# Nanobody swaps against a bacterial DUF3052 protein

A tryptophan sits beside a histidine on a helix of the target, a bacterial DUF3052 domain-containing protein. The site around it takes in a nonpolar strand, neighbouring loops and several charged side chains.

Target sequence: MTSGYSGTPLAKKLGYKPAMRAAVLGAPNDYKNWLEPLPDGVEFGVDDPELVHIFATERAVLETAMTHWRGALRSDGMVWVSWPKKASKVPTDITEDVIREVCLPLGFVDVKVCAVSNVWSGLKLVVRKELR

Starting nanobody: DVQLVESGGGLVQPGGSLRLSCAASGFTFSDYDVGWFRQAPGKEREFIGAIIIIGNLPWYAYSEKGRFTISRDNSKNTLYLQMNSLRPEDTAVYYCAAAEAFQFSGESVDYWGQGTLVTVSS

Predicted starting complex, target first:
Amino acid sequence: MTSGYSGTPLAKKLGYKPAMRAAVLGAPNDYKNWLEPLPDGVEFGVDDPELVHIFATERAVLETAMTHWRGALRSDGMVWVSWPKKASKVPTDITEDVIREVCLPLGFVDVKVCAVSNVWSGLKLVVRKELR
Amino acid sequence: DVQLVESGGGLVQPGGSLRLSCAASGFTFSDYDVGWFRQAPGKEREFIGAIIIIGNLPWYAYSEKGRFTISRDNSKNTLYLQMNSLRPEDTAVYYCAAAEAFQFSGESVDYWGQGTLVTVSS
């Protein structure tokens, strides 16, 4: 399934690559289906992930998870934070600005926004270059 | 051997309550995020909520917020799900699950329970 206005597969938009190690927190039921076709050899639930994807509706969960990953993520890794689109009417205290409020002080920088599904937006975060 | 054993399922009338338990063994329970999924007939497995071990932070699927409460007792290696105001659409097999910290998602679950059936009907 393609999301948004692009024909590019979601897995490519998110930066999944062959043999990539990934960690996922709280993804909706269809997440793996949305990623098809997934590059060969991608592993979920393993140590030392290169890509982390967090689905969050509560600021406290986001704060705790991002604090953890700032310490545990490889300096060249990426974190996608997904939150509900306003139009979905899913209750949340998370907005794009809240993600920045939580993440920038930790040493992340936001680099890209994309639609993940009809319900979820995604913001890509990486550790700032001077902190790597 | 790792085991997650759910109990407490059964038949309940709409508006009723049930408490599910999940007894864990064979791994260091206090090192894992633990939580609950369910699978209704003809549907895919659905995340309900979890307790993130770091910070002991409860986290719920947005659709279940307010009616369900998850708790864990590390001294007893047990996870609980309190379900209130039950509706016929809550009918499902309920599964206990464990994943490494901050990786609790269906794709990343390390250990699954066998499931316990909850039926909500009059």
């Amino acid at each position: 399934m393609t999301s948004g206005y692009s024909g590019t597969p979601l897995a490519k938009k998110l930066g999944y690559k062959p043999a990539m190690r990934a960690a996922v927190l709280g993804a909706p039921n269809d997440y793996k289906n949305w990623l098809e076709p997934l590059p060969d050899g991608v592993e979920f639930g393993v140590d030392d992930p290169e890509l982390v994807h967090i689905f969050a509706t509560e600021r406290a969960v986001l704060e705790t998870a991002m604090t953890h990953w700032r310490g545990a993520l490889r300096s060249d890794g990426m974190v996608w934070v997904s939150w509900p689109k306003k139009a979905s009417k899913v209750p949340t205290d998370i907005t794009e600005d809240v993600i920045r409020e939580v993440c920038l002080p930790l040493g992340f920088v936001d680099v890209k926004v994309c639609a993940v599904s009809n319900v979820w937006s995604g913001l890509k975060l990486v550790v700032r270059k001077e902190l790597r | 051997d790792v085991q997650l054993v759910e109990s407490g399922g059964g038949l309940v009338q709409p508006g009723g309550s049930l408490r599910l338990s999940c007894a864990a063994s064979g791994f260091t329970f206090s090192d894992y995020d633990v939580g609950w999924f369910r699978q209704a007939p003809g549907k895919e497995r659905e995340f309900i909520g979890a307790i993130i071990i770091i910070g002991n932070l409860p986290w719920y699927a947005y659709s279940e917020k307010g009616r369900f409460t998850i708790s864990r007792d590390n001294s007893k290696n047990t996870l609980y799900l309190q379900m209130n105001s039950l509706r016929p659409e809550d009918t499902a097999v309920y599964y206990c699950a464990a994943a490494e910290a901050f990786q609790f998602s269906g794709e990343s679950v390390d250990y699954w329970g066998q499931g316990t059936l909850v039926t909500v009907s009059s």

All structures and outcomes here are predicted by a model, and none is measured. Numbering is sequential along each chain and follows no antibody scheme. Each variant makes one swap in the template, the best binder so far, and is compared with it.

## 1. Gln103Trp

Gln103Trp, in CDR3, makes predicted binding far weaker. The glutamine lies against target Ala23 and Gly45 and hydrogen-bonds to the Gly45 backbone, whereas the variant cannot be placed reliably. A rigid indole is probably too bulky to stand in for the slim amide.

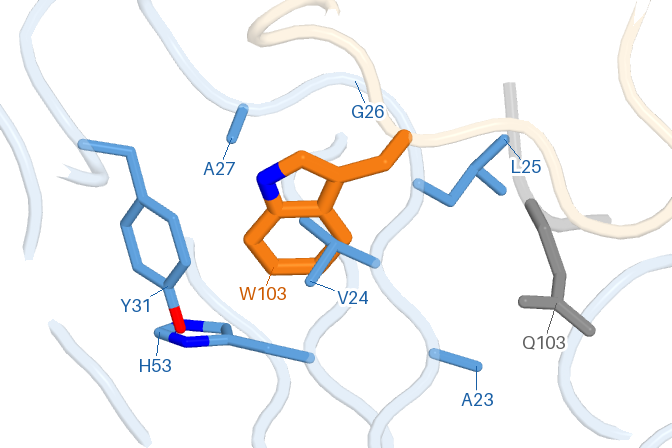
Gln103Trp overlaid on the template's pose, with the old side chain gray, the new one orange, and target residues including Ala23, Val24 and Leu25 blue. These views use one predicted model apiece and draw its polar contacts as dashes; the text goes by what most predictions agree on, which may be fewer bonds.

## 2. Phe102Ser

Predicted affinity falls sharply with Phe102Ser. This CDR3 ring rests on the target helix, against Thr64, Ala65, His68 and Trp69. Serine leaves the binding mode uncertain, likely because a small polar group cannot cover that patch.

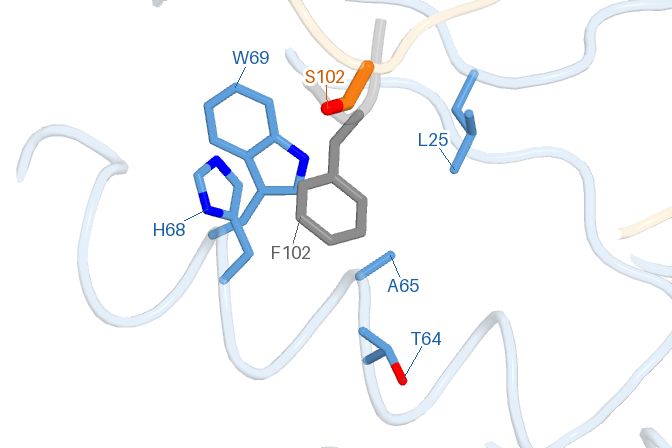
Phe102Ser overlaid on the template's pose, near target Thr64, Ala65, His68 and Trp69.

## 3. Leu57Asp

Leu57Asp, in CDR2, is predicted to impair binding severely. Leucine meets target Ala60, Val61 and Thr64, and no dependable complex emerges with aspartate. Burying a charge against this largely nonpolar surface is presumably costly.

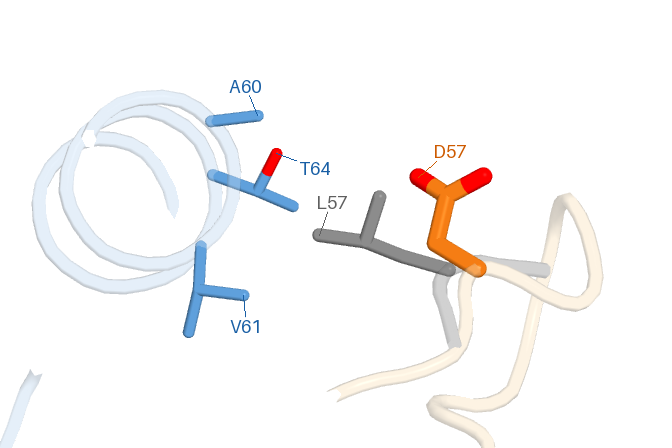
Leu57Asp overlaid on the template's pose, beside target Ala60, Val61 and Thr64.

## 4. Phe102Gly

With Phe102Gly, predicted binding is much weaker. Glycine removes the side chain that reaches target His68 and Trp69, and the binder's placement becomes doubtful. Together with the serine result, this suggests that losing the ring is the main problem.

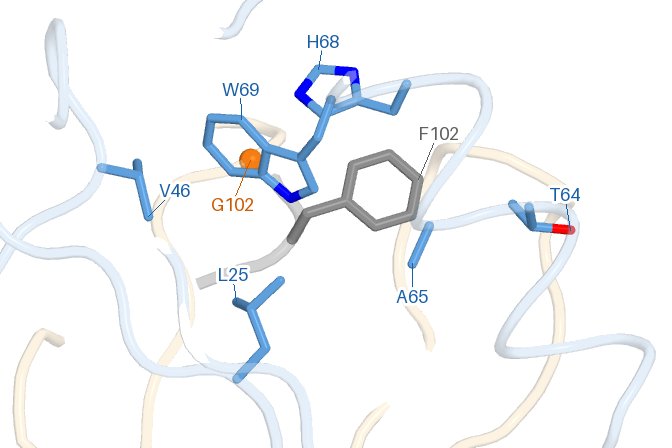
Phe102Gly with target Thr64, Ala65, His68 and Trp69.

## 5. Glu107Gly

Glu107Gly brings a large fall in predicted affinity. The CDR3 glutamate lies along target Lys32 and Phe44, with a charge that complements the lysine. Glycine offers neither surface nor charge and may loosen the loop, which could explain why the variant has no convincing fit.

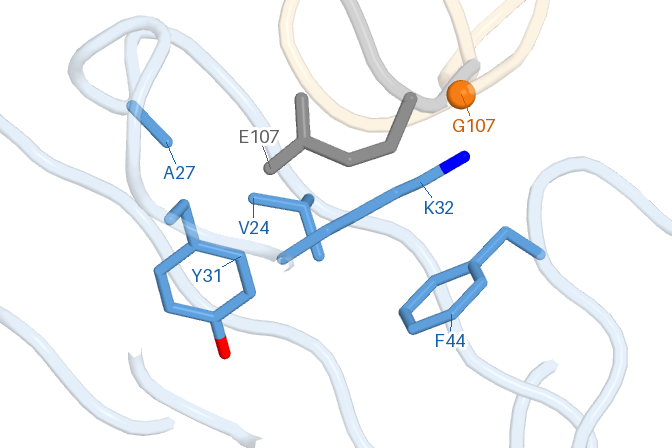
Glu107Gly with target Tyr31, Lys32 and Phe44.

## 6. Trp59Arg

Predicted binding is far weaker after Trp59Arg in CDR2. The indole covers target Leu25, Gly26 and Val61, while arginine yields no trustworthy arrangement. A flexible, charged chain seems a poor match for this uncharged surface.

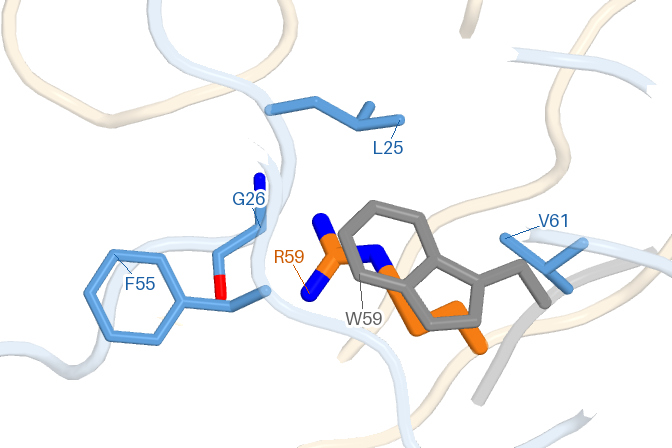
Trp59Arg with target Leu25, Gly26, Phe55 and Val61.

## 7. Ile54Leu

Ile54Leu is predicted to impair binding. The CDR2 isoleucine only grazes target Thr64 and His68, and leucine keeps just the light touch on Thr64. Branching may influence the loop's shape, but such faint contacts do not explain the result well.

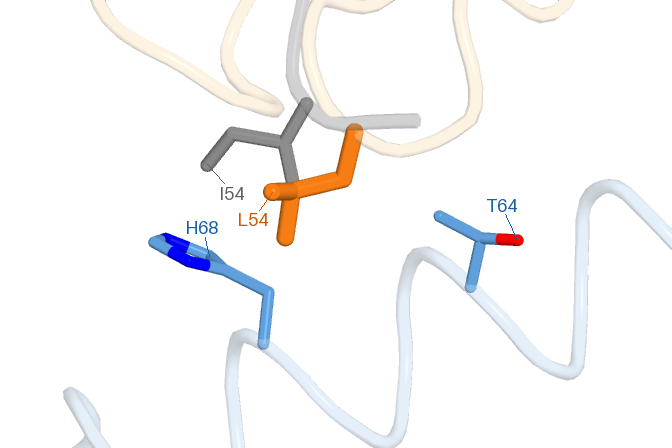
Ile54Leu beside target Thr64 and His68.

## 8. Gln103Met

Predicted affinity falls steeply with Gln103Met. Methionine is close to glutamine in size but cannot reproduce its hydrogen bond to target Gly45, and the complex is left uncertain. Bulk alone therefore seems not to account for this position's sensitivity.

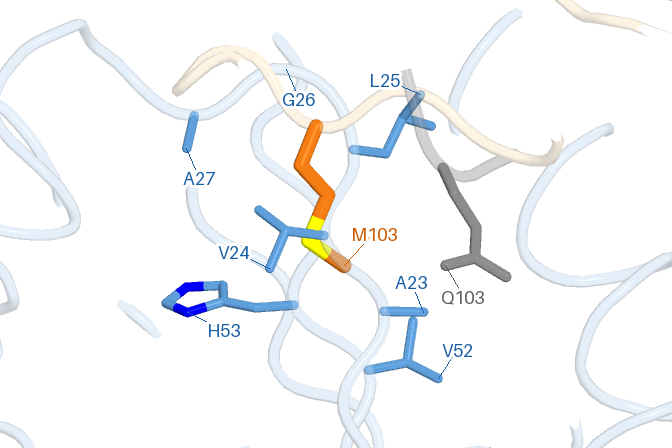
Gln103Met overlaid on the template's pose, near target Ala23, Val24 and Leu25.

## 9. Ser105Tyr

Ser105Tyr, in CDR3, makes predicted binding stronger. Serine touches target Val24 and Leu25 and hydrogen-bonds to the Ala27 backbone. Tyrosine gives up that bond and nestles among target Val24, Ala27, Tyr31 and Phe44, while binder Glu107 gains a salt bridge to target Lys32. The aromatic contact and new charge pair plausibly outweigh the lost bond. This variant becomes the template.

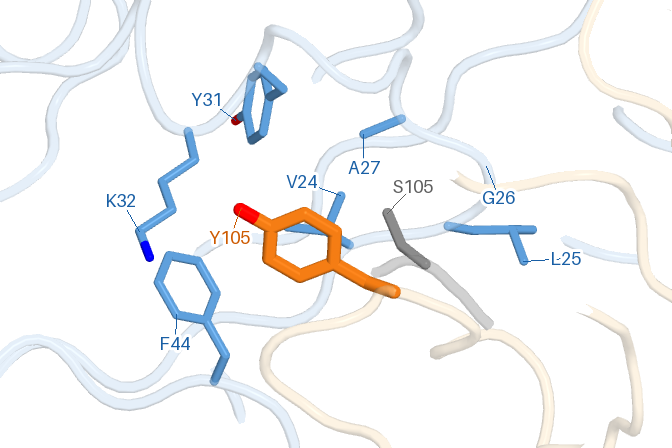
Ser105Tyr among target Val24, Ala27, Tyr31 and Phe44.

## 10. Tyr105Ala

Tyr105Ala is predicted to impair binding greatly. A methyl group is unlikely to reach target Tyr31 and Phe44, and no reliable placement results. Alanine also lacks the hydroxyl that serine used, so it appears to lose both ways of holding this spot.

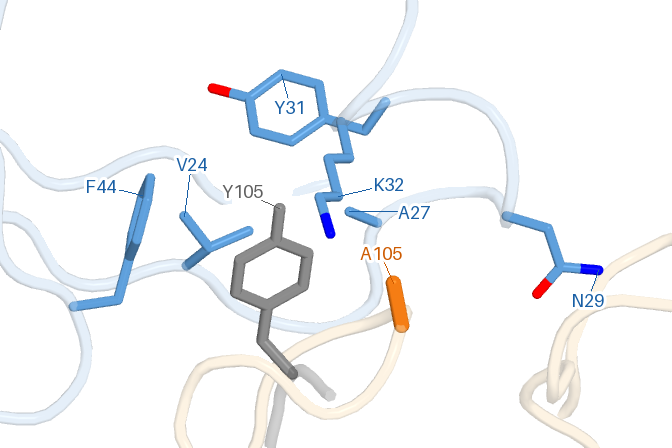
Tyr105Ala overlaid on the template's pose, near target Val24, Ala27, Tyr31 and Phe44.

## 11. Gln103Leu

With Gln103Leu, predicted affinity falls a long way. In the current template, glutamine sits against target Ala23 and Trp69. Although these neighbours are nonpolar, leucine gives no well-defined complex, perhaps because of its branched shape or missing amide.

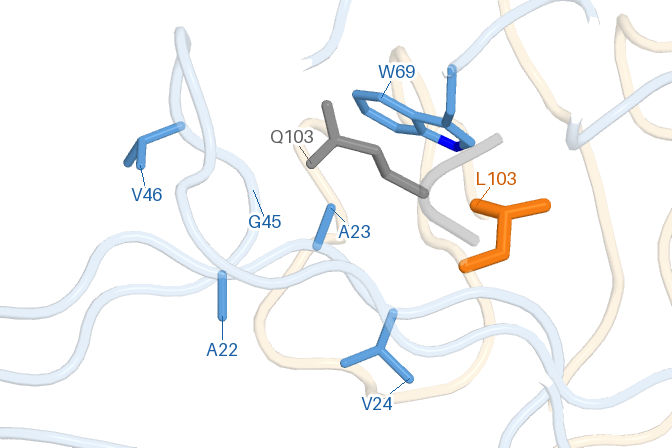
Gln103Leu overlaid on the template's pose, near target Ala23, Gly45 and Trp69.

## 12. Glu107Val

Glu107Val leaves predicted binding much weaker. Glutamate now combines contact with target Phe44 and a salt bridge to Lys32. Valine is shorter and neutral, which probably explains why the variant's position on the target is unresolved.

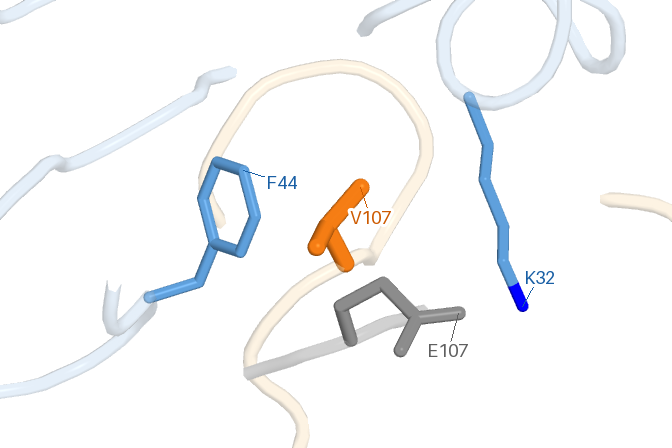
Glu107Val overlaid on the template's pose, beside target Lys32 and Phe44.

## 13. Gln103Ser

Gln103Ser is predicted to impair binding heavily. Serine is polar but likely too short to fill glutamine's place between target Ala23 and Trp69, and no credible fit is found. The position seems to need reach and polarity together.

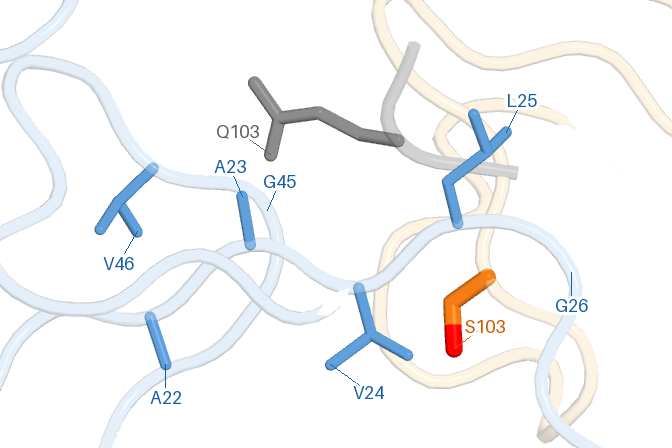
Gln103Ser overlaid on the template's pose, near target Ala23, Gly45 and Val46.

## 14. Glu107Ile

Predicted affinity falls markedly with Glu107Ile. Isoleucine offers more nonpolar surface than valine for target Phe44, yet the binding mode is again unclear. Like glycine and valine, it cannot pair with target Lys32, which suggests that the charge matters.

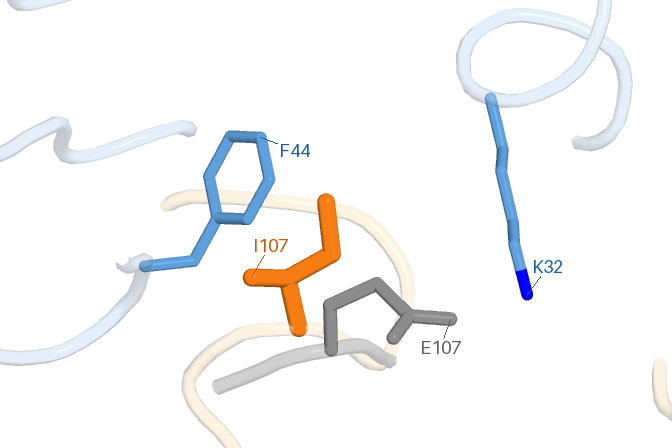
Glu107Ile overlaid on the template's pose, beside target Lys32 and Phe44.

## 15. Tyr105Lys

After Tyr105Lys, predicted binding is far weaker. The ring that meets target Val24, Ala27, Tyr31 and Phe44 is gone, and the binder cannot be positioned with confidence. Lysine has length, but its charged tip presumably suits this nonpolar cluster poorly.

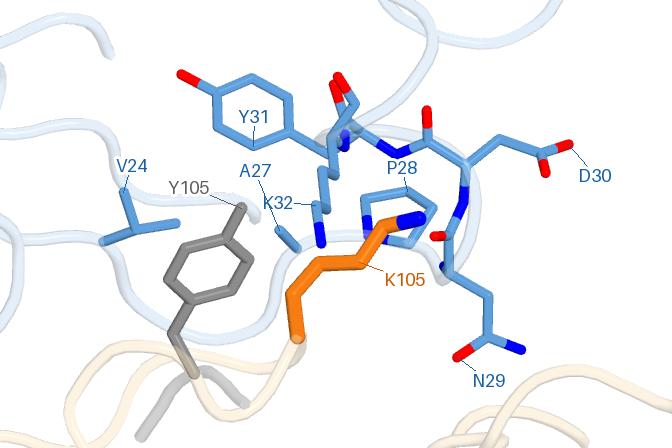
Tyr105Lys overlaid on the template's pose, near target Ala27, Tyr31 and Lys32.

## 16. Glu100Lys

Predicted affinity rises with Glu100Lys in CDR3. Glutamate holds a negative charge close to target Asp47, whereas lysine hydrogen-bonds to the target's Gly45 backbone. Binder framework residue Phe47 also gains contact with target Gly26. Relieved repulsion and the new contacts may all contribute, and the swap joins Tyr105 in the template.

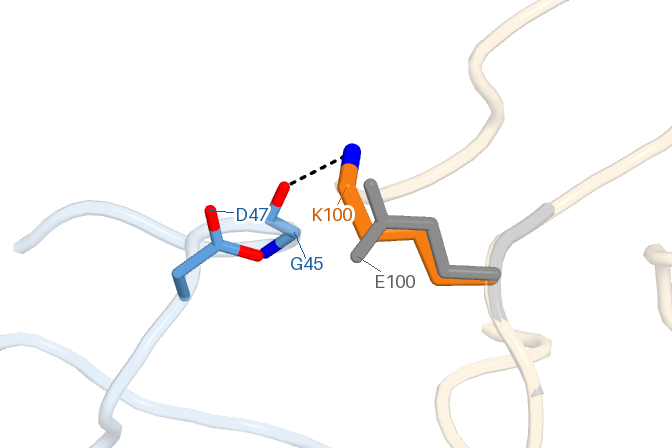
Glu100Lys with target Gly45 and Asp47.

## 17. Trp59Tyr

Trp59Tyr is predicted to improve binding. In this template, tryptophan rests against target Leu25, Gly26 and Phe55. Tyrosine contacts target Gly26, Phe55 and Val61 and hydrogen-bonds to the backbones of Gly26 and Phe55. Elsewhere, binder Ile54 loses contact with target Thr64, and binder Glu44 comes near the like-charged target Asp30. Keeping a ring while adding backbone bonds apparently outweighs those costs, and the swap is kept.

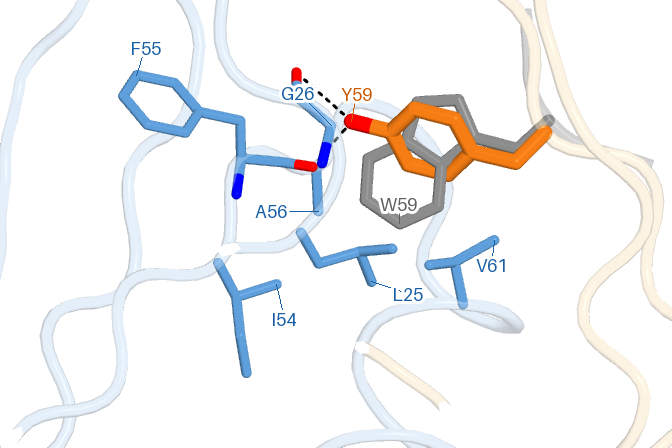
Trp59Tyr with target Leu25, Gly26, Phe55 and Val61.

## The best design

The best design combines Ser105Tyr, Glu100Lys and Trp59Tyr. Its predicted binding is far stronger than that of the starting nanobody, and its interface is modelled with confidence.

Final sequence: DVQLVESGGGLVQPGGSLRLSCAASGFTFSDYDVGWFRQAPGKEREFIGAIIIIGNLPYYAYSEKGRFTISRDNSKNTLYLQMNSLRPEDTAVYYCAAAKAFQFYGESVDYWGQGTLVTVSS

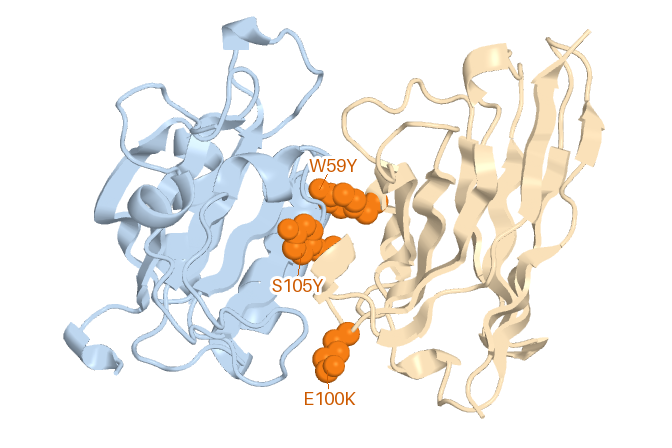
The whole complex, with the target pale blue, the binder pale orange, and binder Tyr59, Lys100 and Tyr105 as orange spheres.

## What this target wants from a binder

The predictions favor an interface carried by CDR3 and supported by CDR2. Aromatic rings suit the nonpolar patches: binder Phe102 against the target helix at His68 and Trp69, binder Tyr105 beside target Tyr31 and Phe44, and binder Tyr59 where it can also bond to the target backbone. In CDR2, they also favor nonpolar leucine at 57 and isoleucine over leucine at 54.

Among polar binder positions, the predictions favor glutamine at 103, which in the final complex bonds to the backbone of target Gly45 and Val46. Charges do best when they complement their neighbours, with binder Glu107 facing target Lys32 and binder Lys100 replacing an acid near target Asp47.

The swaps to avoid, by these predictions, are those that shrink 102, put alanine or lysine at 105, replace the amide at 103, remove the acid at 107, or bring charge to 57 or 59.